# Reshaping an antibody against a Brassica protein

The target is a reverse transcriptase zinc-binding domain-containing protein from Brassica, possibly just one domain of it: MAESRNHLFFECPYSWNVWTEIAAKCNLSPNQSWDQILLDLQALRCCRPQKLLSILACQCVIYLLWTERNNRLHRQIFRPPDSVTSSVSGTIRSKIAALRDQPRLSSSMFAIWLA

The starting binder is an antibody Fv: VH: QVQLKESGPGLVAPSQSLSITCTVSGFSLTSYNVHWVRQPPGKGLEWLGVILLDGDTFYNSALMSRVSISKDNSKSQVFLKMKSLQTDDTAMYYCARLGRLYYRDFLMFDYWGQGTSVTVSS VL: QAVVTQESALTTSPGETVTLTCRSSTGAITDEDLVNWVQEKPDHLFTGLIGGTSNRIPGVPARFSGSLIGDKAALTITGAQTEDEAIYFCALAIDDDLVFGGGTKLTVL

Predicted structure:
Amino acid sequence: MAESRNHLFFECPYSWNVWTEIAAKCNLSPNQSWDQILLDLQALRCCRPQKLLSILACQCVIYLLWTERNNRLHRQIFRPPDSVTSSVSGTIRSKIAALRDQPRLSSSMFAIWLA
Amino acid sequence: QVQLKESGPGLVAPSQSLSITCTVSGFSLTSYNVHWVRQPPGKGLEWLGVILLDGDTFYNSALMSRVSISKDNSKSQVFLKMKSLQTDDTAMYYCARLGRLYYRDFLMFDYWGQGTSVTVSS
Amino acid sequence: QAVVTQESALTTSPGETVTLTCRSSTGAITDEDLVNWVQEKPDHLFTGLIGGTSNRIPGVPARFSGSLIGDKAALTITGAQTEDEAIYFCALAIDDDLVFGGGTKLTVL
Repeated sequence: MAESRNHLFFECPYSWNVWTEIAAKCNLSPNQSWDQILLDLQALRCCRPQKLLSILACQCVIYLLWTERNNRLHRQIFRPPDSVTSSVSGTIRSKIAALRDQPRLSSSMFAIWLA
Repeated sequence: QVQLKESGPGLVAPSQSLSITCTVSGFSLTSYNVHWVRQPPGKGLEWLGVILLDGDTFYNSALMSRVSISKDNSKSQVFLKMKSLQTDDTAMYYCARLGRLYYRDFLMFDYWGQGTSVTVSS
Repeated sequence: QAVVTQESALTTSPGETVTLTCRSSTGAITDEDLVNWVQEKPDHLFTGLIGGTSNRIPGVPARFSGSLIGDKAALTITGAQTEDEAIYFCALAIDDDLVFGGGTKLTVL
């Protein structure tokens, strides 16, 4: 039952709204299929900044959607999708900024965010 | 088809403020970022800033105290405001949108407005 | 403030191969950078050519290619045509600013 509820949450319009907004910011496909998104990531043939940003964005979205689903199930706390999207955006930007030892890579990843 | 068109005052006195409107069509401002770029006479391009699809703004670090970008999604309009104009702010001002190449290399200034001329002169 | 430097002018002839370069004041341009190339034709007509250093924008003629050469980015026009007479700008992000080069005037005689 928990596995079925995880599947339904990750496939619901709430989760797709979060993914779609983050995907637009990161130059990612707005596909609403996690299988296709993961296949696309495995097949990436882009430059290092786009490749790293794509993986980071997917990881951040999945992690924060998982956190939201756990809050709903165990604490009955519900955040609107804009709030989760803001948290994902902030996490991605913080991780880009944390690449201070690779400032060219960090700036290029930020340029994709601005694009 | 994607189009961007700037509309501005043409002539502005020194120390005054500039307001330029970019009207877009063929895409939604909730789906694409819009950049502002200027070109002084006989010189190259200078990036002024960007407004993101979610409303966040980022500015050229050299100009950020004087530049403000906002938008109205329902009217398909993006606004550039600059304060404390001087004669070296005379330029062609453009709004631009980048094209998307999902999961591929990025940073393409693919769609540009025709530009609007602003002269700062007393 | 970071500076992006391009040749101020180059002259070529129809059918010739010409290479325009783009250099950053902050160091070598590498595969960690995303270099964009745009073309300006008369009456302020801007057209994107190359994104991500080497990827032609859809619809751009195959004679345009982007690459890294040494510590610079390069735009190569293989078999220049008279309609390629234009000003060419490169751009990249430096310290979270988008920075354009000064532009190269290409004359095709």

The site centers on the target's last helix, which presents Arg104, Ser107, Ser108, Phe110, Ile112, Trp113 and Leu114, followed by Ala115. Around it lie Arg93, the stretch from Ala24 to Pro30, and another from Leu44 to Gln50.

Numbering is sequential along each chain, and antibody residues are marked heavy or light. Each design is made from the template, meaning the best design so far, and compared with it. All structures and outcomes are computational predictions, with no experimental measurement behind them.

## Heavy p.Met108Leu + light p.Glu32Asp + light p.Asp96Glu

Q: What comes of conservative replacements in CDR-H3, CDR-L1 and CDR-L3?

A: The design is superior by the score and becomes the template. The shorter light Asp32 keeps the salt bridge to target Arg48 and adds contact with target Arg104. Light Glu96 stays against target Phe110 but gives up hydrogen bonding to target Ser107. Heavy 108 has no lasting contact either way. A closer fit at light 32 may help, though no replacement is isolated.

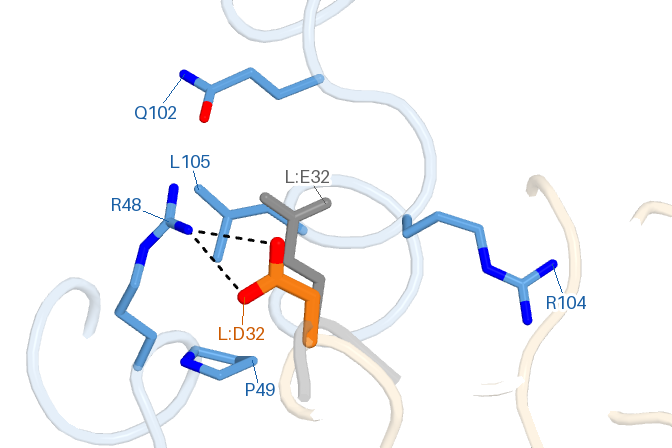
Light p.Glu32Asp, with the old side chain gray, the new one orange, and target residues including Arg48, Arg104 and Leu105 blue. Each close-up shows one of several predicted models, with close polar atoms joined by dashes; the description keeps to bonds found in a majority of the models.

## Heavy p.Tyr103Ala + light p.Leu34Val + light p.Asp95Ala

Q: How do smaller side chains fare in those same loops?

A: By the score, they are inferior. Heavy Tyr103 lies against target Leu28, Ser29, Asp40 and Leu44, whereas alanine only grazes that area. Light Val34 trades target Cys47 and Ile112 for Pro49, and light Ala95 keeps its backbone bond to target Ser107. Reduced packing is a possible cause.

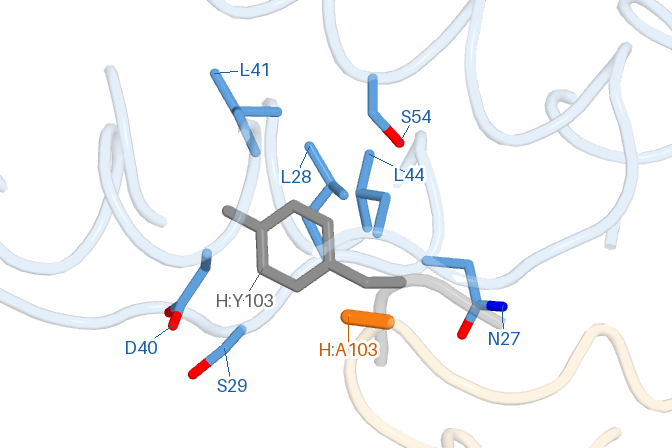
Heavy p.Tyr103Ala near target Asn27, Leu28, Asp40 and Leu44.

## Heavy p.Phe58Leu + heavy p.Tyr103Trp + heavy p.Asp105Tyr

Q: What if CDR-H2 gives up a ring while CDR-H3 takes on aromatic bulk?

A: The result is far inferior by the score. In the template, heavy Phe58 rests on target Arg93, Phe110 and Leu114, and heavy Asp105 bonds to the backbone of target Cys47. The new rings might crowd CDR-H3, but the design cannot be placed reliably on the target, so its contacts are unknown.

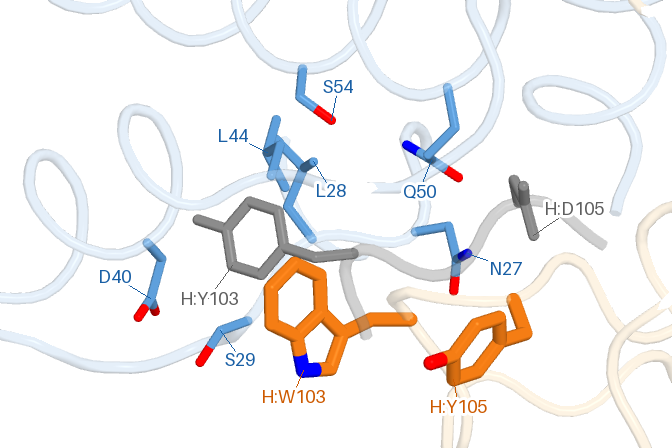
Heavy p.Tyr103Trp + heavy p.Asp105Tyr, laid onto the template's pose near target Asn27, Leu44 and Gln50.

## Heavy p.Asp56Gln + heavy p.Arg100Thr + heavy p.Tyr103Asn

Q: Can neutral polar residues stand in for two charges and a ring in CDR-H2 and CDR-H3?

A: This design is inferior by the score. Heavy Gln56 lacks the charge for aspartate's salt bridge to target Arg93. Heavy Thr100 loses the long arginine's bond to the backbone of target Ala24, and heavy Asn103 merely brushes target Asn27. Any of these losses could contribute.

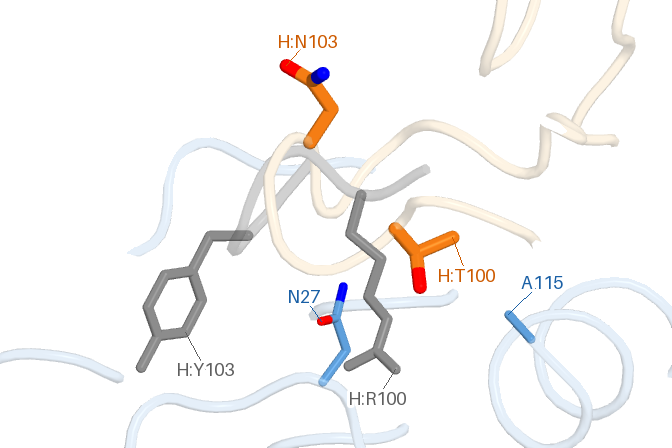
Heavy p.Tyr103Asn + heavy p.Arg100Thr near target Asn27 and Ala115, with the template laid onto the new pose.

## Heavy p.Leu52Tyr + heavy p.Phe58Tyr + heavy p.Tyr102Val

Q: What happens when tyrosines enter CDR-H2 and one leaves CDR-H3?

A: The design comes out far inferior by the score, with no trustworthy pose. In the template, heavy Leu52 and Phe58 both touch target Leu114, while heavy Tyr102 covers target Leu28 through Pro30. Tyrosine at heavy 52 may leave too little room for target Leu114, although valine could also cost packing.

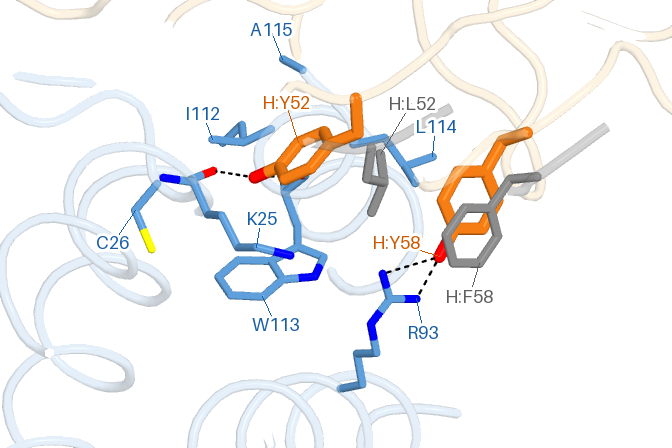
Heavy p.Phe58Tyr + heavy p.Leu52Tyr beside target Lys25, Arg93, Trp113 and Leu114.

## Heavy p.Phe58Tyr + heavy p.Arg100Asp + heavy p.Tyr103Glu

Q: How does tyrosine at heavy 58 do alongside a more acidic CDR-H3?

A: It is about level with the template by the score, so the template stays. Heavy Tyr58 adds a hydrogen bond to target Trp113 but leaves target Phe110. Neither new acid holds a contact, while heavy Tyr102 picks up target Asn27. Gains and losses may cancel.

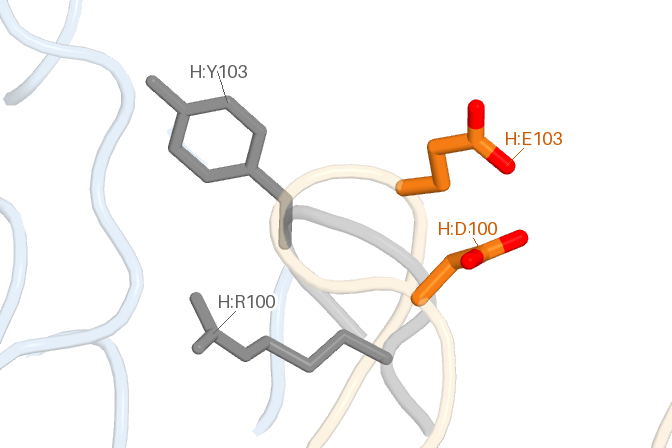
Heavy p.Tyr103Glu + heavy p.Arg100Asp, with the template laid onto the new pose and no target residue close enough to draw.

## Heavy p.Leu53Ser + heavy p.Phe58Tyr + heavy p.Tyr103Ser

Q: And if that tyrosine comes with serines in CDR-H2 and CDR-H3?

A: This combination is superior by the score and is the new template. Heavy Tyr58 keeps the ring's contacts with target Arg93, Phe110 and Leu114 and adds a hydrogen bond to that arginine. Heavy Ser53 lets go of target Lys25, and heavy Ser103 makes no lasting contact. The added hydroxyl at heavy 58 is a plausible contributor, and the ring at heavy 103 proves dispensable here.

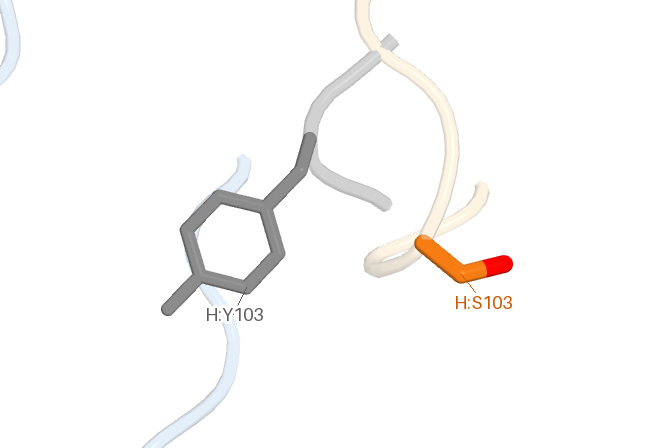
Heavy p.Tyr103Ser, with the previous template laid onto the new pose and no target residue within drawing range.

## Heavy p.Ser53Ala + light p.Thr30Arg + light p.Leu34Ile

Q: What do an arginine and an isoleucine in CDR-L1 do, together with an alanine in CDR-H2?

A: By the score, the design is far inferior. Light Arg30 lies against target Arg104, which loses its hydrogen bonds to light Thr26 and Gly27. Pairing like charges is probably unfavorable. Light Ile34 also loses target Cys47 and the backbone bond to target Ser108, while heavy 53 remains out of steady contact.

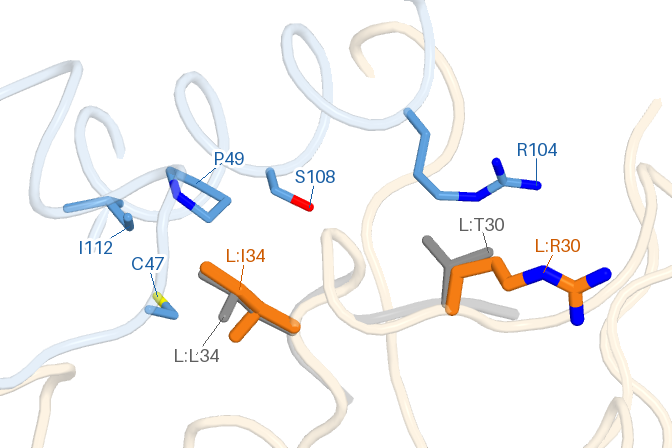
Light p.Leu34Ile + light p.Thr30Arg with target Cys47, Arg104, Ser108 and Ile112.

## Heavy p.Arg100Asn + light p.Asp32Asn + light p.Leu98Ala

Q: What follows when two charged loop residues become asparagine and a CDR-L3 leucine shrinks?

A: The outcome is far inferior by the score. Light Asn32 offers target Arg48 a hydrogen bond in place of a salt bridge, probably a poorer match for its charge. Heavy Asn100 loses bonds to the backbone of target Ala24 and Ala115. Light 98 has little contact to lose, but heavy His35 and Trp47 lose interactions with target Leu114.

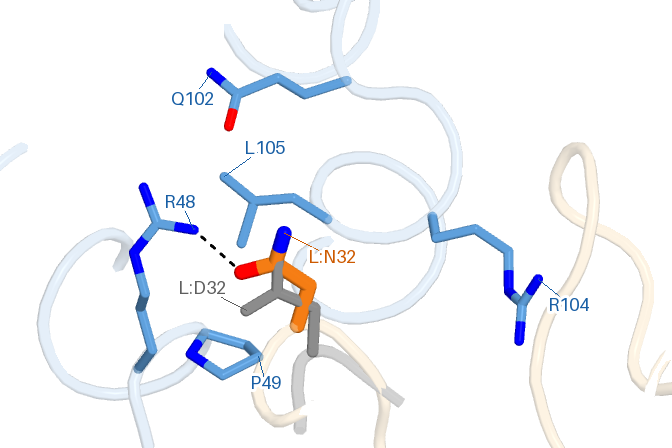
Light p.Asp32Asn among target Arg48, Arg104 and Leu105.

## Heavy p.Asp56Gly + heavy p.Tyr58Trp + heavy p.Asp105His

Q: How does a larger CDR-H2 ring fare with two aspartates replaced?

A: It is far inferior by the score. Heavy Trp58 retains only target Leu114, losing target Arg93 and Phe110 despite its size. Heavy His105 loses the aspartate's contacts with target Cys46, Cys47 and Gln50. Heavy Gly56 gives up only a glancing contact, but nearby heavy Asp54 loses its salt bridge to target Lys25. The cost may be spread across both loops.

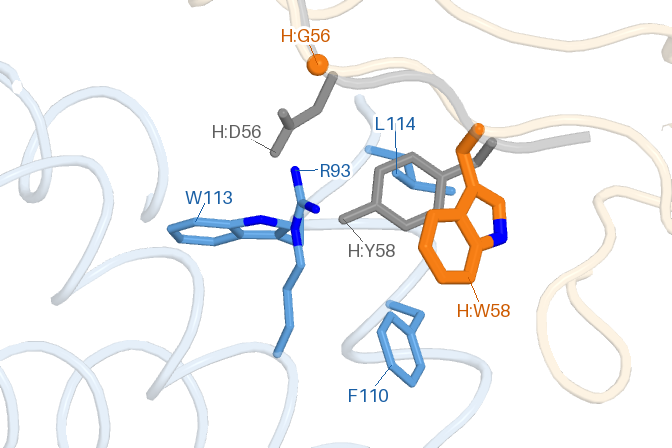
Heavy p.Tyr58Trp + heavy p.Asp56Gly facing target Arg93, Phe110, Trp113 and Leu114.

## Heavy p.Leu98Lys + heavy p.Leu107Gly + light p.Glu96Thr

Q: What about replacing two CDR-H3 leucines and a CDR-L3 acid?

A: The score marks this design as far inferior. Heavy Lys98 still touches target Ala115, and light Thr96 still touches target Phe110. Heavy Gly107 has no side chain to cover target Ala111, Ile112 and Ala115, and heavy Trp47 parts from target Leu114. The contacts do not settle which replacement matters most.

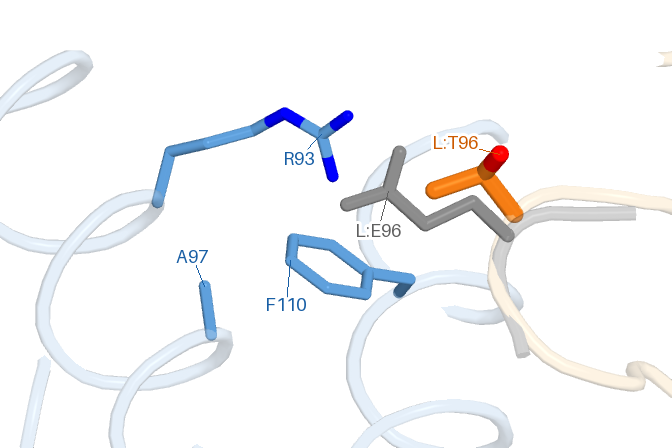
Light p.Glu96Thr near target Arg93, Ala97 and Phe110.

## Heavy p.Leu52Phe + heavy p.Tyr58Trp + heavy p.Leu107Pro

Q: What is the effect of bigger CDR-H2 side chains plus a CDR-H3 proline?

A: The design is far inferior by the score, and its placement is uncertain. In the template, all three positions touch the target's last helix. Larger rings may crowd target Leu114, and proline may distort its own loop, but no dependable new contacts confirm either idea.

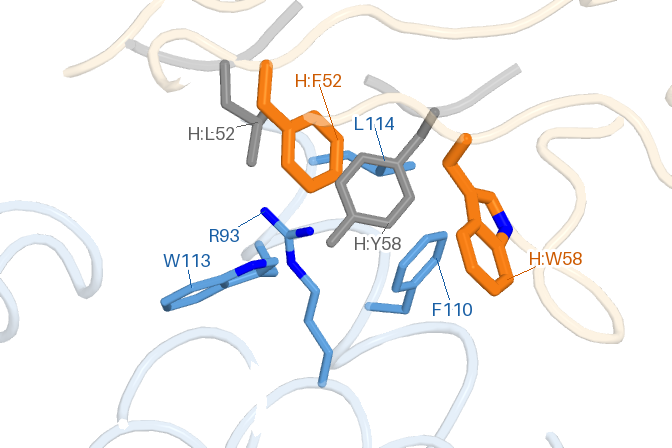
Heavy p.Leu52Phe + heavy p.Tyr58Trp with target Arg93, Phe110, Trp113 and Leu114.

## Heavy p.His35Met + heavy p.Leu52Tyr + light p.Asp95His

Q: How does the target's last helix take to new neighbors in CDR-H1, CDR-H2 and CDR-L3?

A: Far inferior by the score, this design yields no reliable complex. Methionine cannot reproduce the hydrogen bond from heavy His35 to the backbone of target Leu114, and heavy 52 again carries a ring. Either could be responsible. Light 95 meets target Ser107 through its backbone in the template, so its side chain's role is less clear.

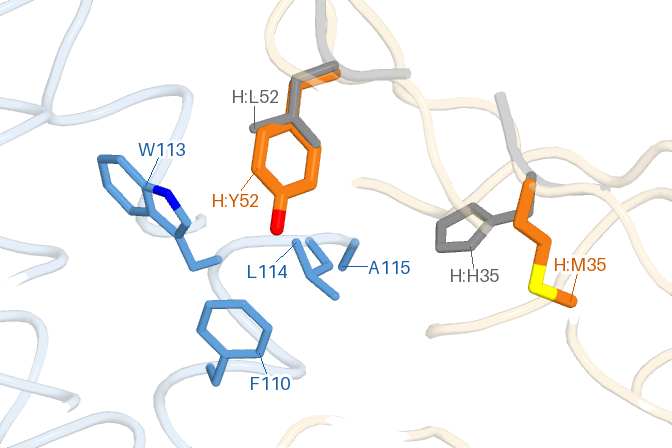
Heavy p.Leu52Tyr + heavy p.His35Met, laid onto the template's pose beside target Trp113, Leu114 and Ala115.

## Heavy p.Ser53Asp + heavy p.Asp105Glu + light p.Asp33Val

Q: What if an acid is added to CDR-H2, lengthened in CDR-H3 and removed from CDR-L1?

A: The result is far inferior by the score, without a dependable pose. Valine cannot form the salt bridge that light Asp33 makes with target Arg104. The longer heavy Glu105 might also miss the backbone of target Cys47, while heavy 53 has no steady contact to lose. These explanations remain tentative.

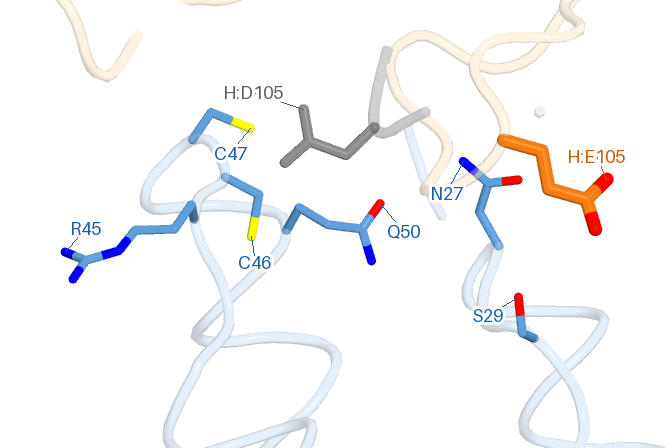
Heavy p.Asp105Glu, laid onto the template's pose near target Cys46, Cys47 and Gln50.

## Heavy p.Leu98Lys + heavy p.Leu107Gly + heavy p.Asp110Tyr

Q: How do the CDR-H3 lysine and glycine fare with a tyrosine in the same loop?

A: The design is superior by the score and becomes the template. Heavy Lys98 keeps target Ala115, heavy Gly107 again sheds the leucine's contacts, and heavy 110 has no steady contact before or after. Elsewhere, heavy Asp56 gains a salt bridge to target Lys25, and heavy Tyr58 gains packing and a hydrogen bond with target Trp113.

The same lysine and glycine are part of a far inferior design with light p.Glu96Thr. The difference therefore lies in keeping light Glu96, adding heavy Tyr110, or both. Direct contacts at those positions do not explain it.

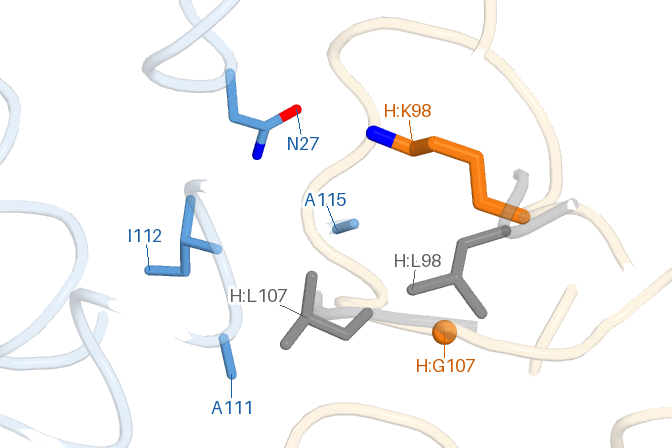
Heavy p.Leu98Lys + heavy p.Leu107Gly near target Asn27, Ala111, Ile112 and Ala115.

## The resulting antibody

This last template is the best overall, far superior to the start by the score, with a confidently predicted interface. Its heavy chain carries p.Leu53Ser + p.Phe58Tyr + p.Leu98Lys + p.Tyr103Ser + p.Leu107Gly + p.Met108Leu + p.Asp110Tyr, and its light chain carries p.Glu32Asp + p.Asp96Glu.

Its sequence is: VH: QVQLKESGPGLVAPSQSLSITCTVSGFSLTSYNVHWVRQPPGKGLEWLGVILSDGDTYYNSALMSRVSISKDNSKSQVFLKMKSLQTDDTAMYYCARKGRLYSRDFGLFYYWGQGTSVTVSS VL: QAVVTQESALTTSPGETVTLTCRSSTGAITDDDLVNWVQEKPDHLFTGLIGGTSNRIPGVPARFSGSLIGDKAALTITGAQTEDEAIYFCALAIDEDLVFGGGTKLTVL

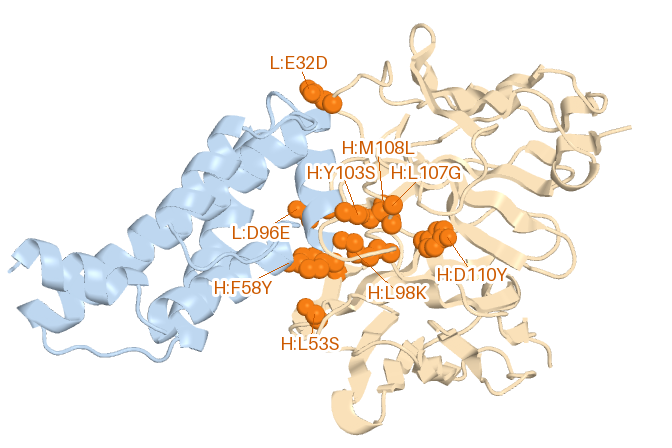
The whole final complex, with the target pale blue, the binder pale orange, and side chains that differ from the start as orange spheres.

## What this target wants

The predictions favor a hydrophobic pocket for target Leu114, lined by heavy Trp47, Val50, Leu52 and Tyr58, with heavy Asn33 and His35 hydrogen bonding to the target backbone there. Tyrosine appears to suit heavy 58 because it both packs and hydrogen bonds. Every design with tryptophan or leucine there, or a ring at heavy 52, is far inferior by the score, though always alongside other replacements.

They also favor acids opposite the target's basic residues: light Asp32 for target Arg48, light Asp33 for target Arg104, and heavy Asp54 and Asp56 for target Lys25. Neutralizing CDR-L1 or adding positive charge to it looks best avoided. Light Leu34 and Glu96 seem worth keeping against the target's last helix.

In CDR-H3, the modelled interface uses the rings of heavy Tyr102, along target Asn27 to Pro30, and heavy Phe106, against target Cys47, Gln50 and Ile112. Aspartate is the safest predicted choice at heavy 105. Heavy 103 and 107 can be small in suitable combinations, even though larger side chains there touch more of the target.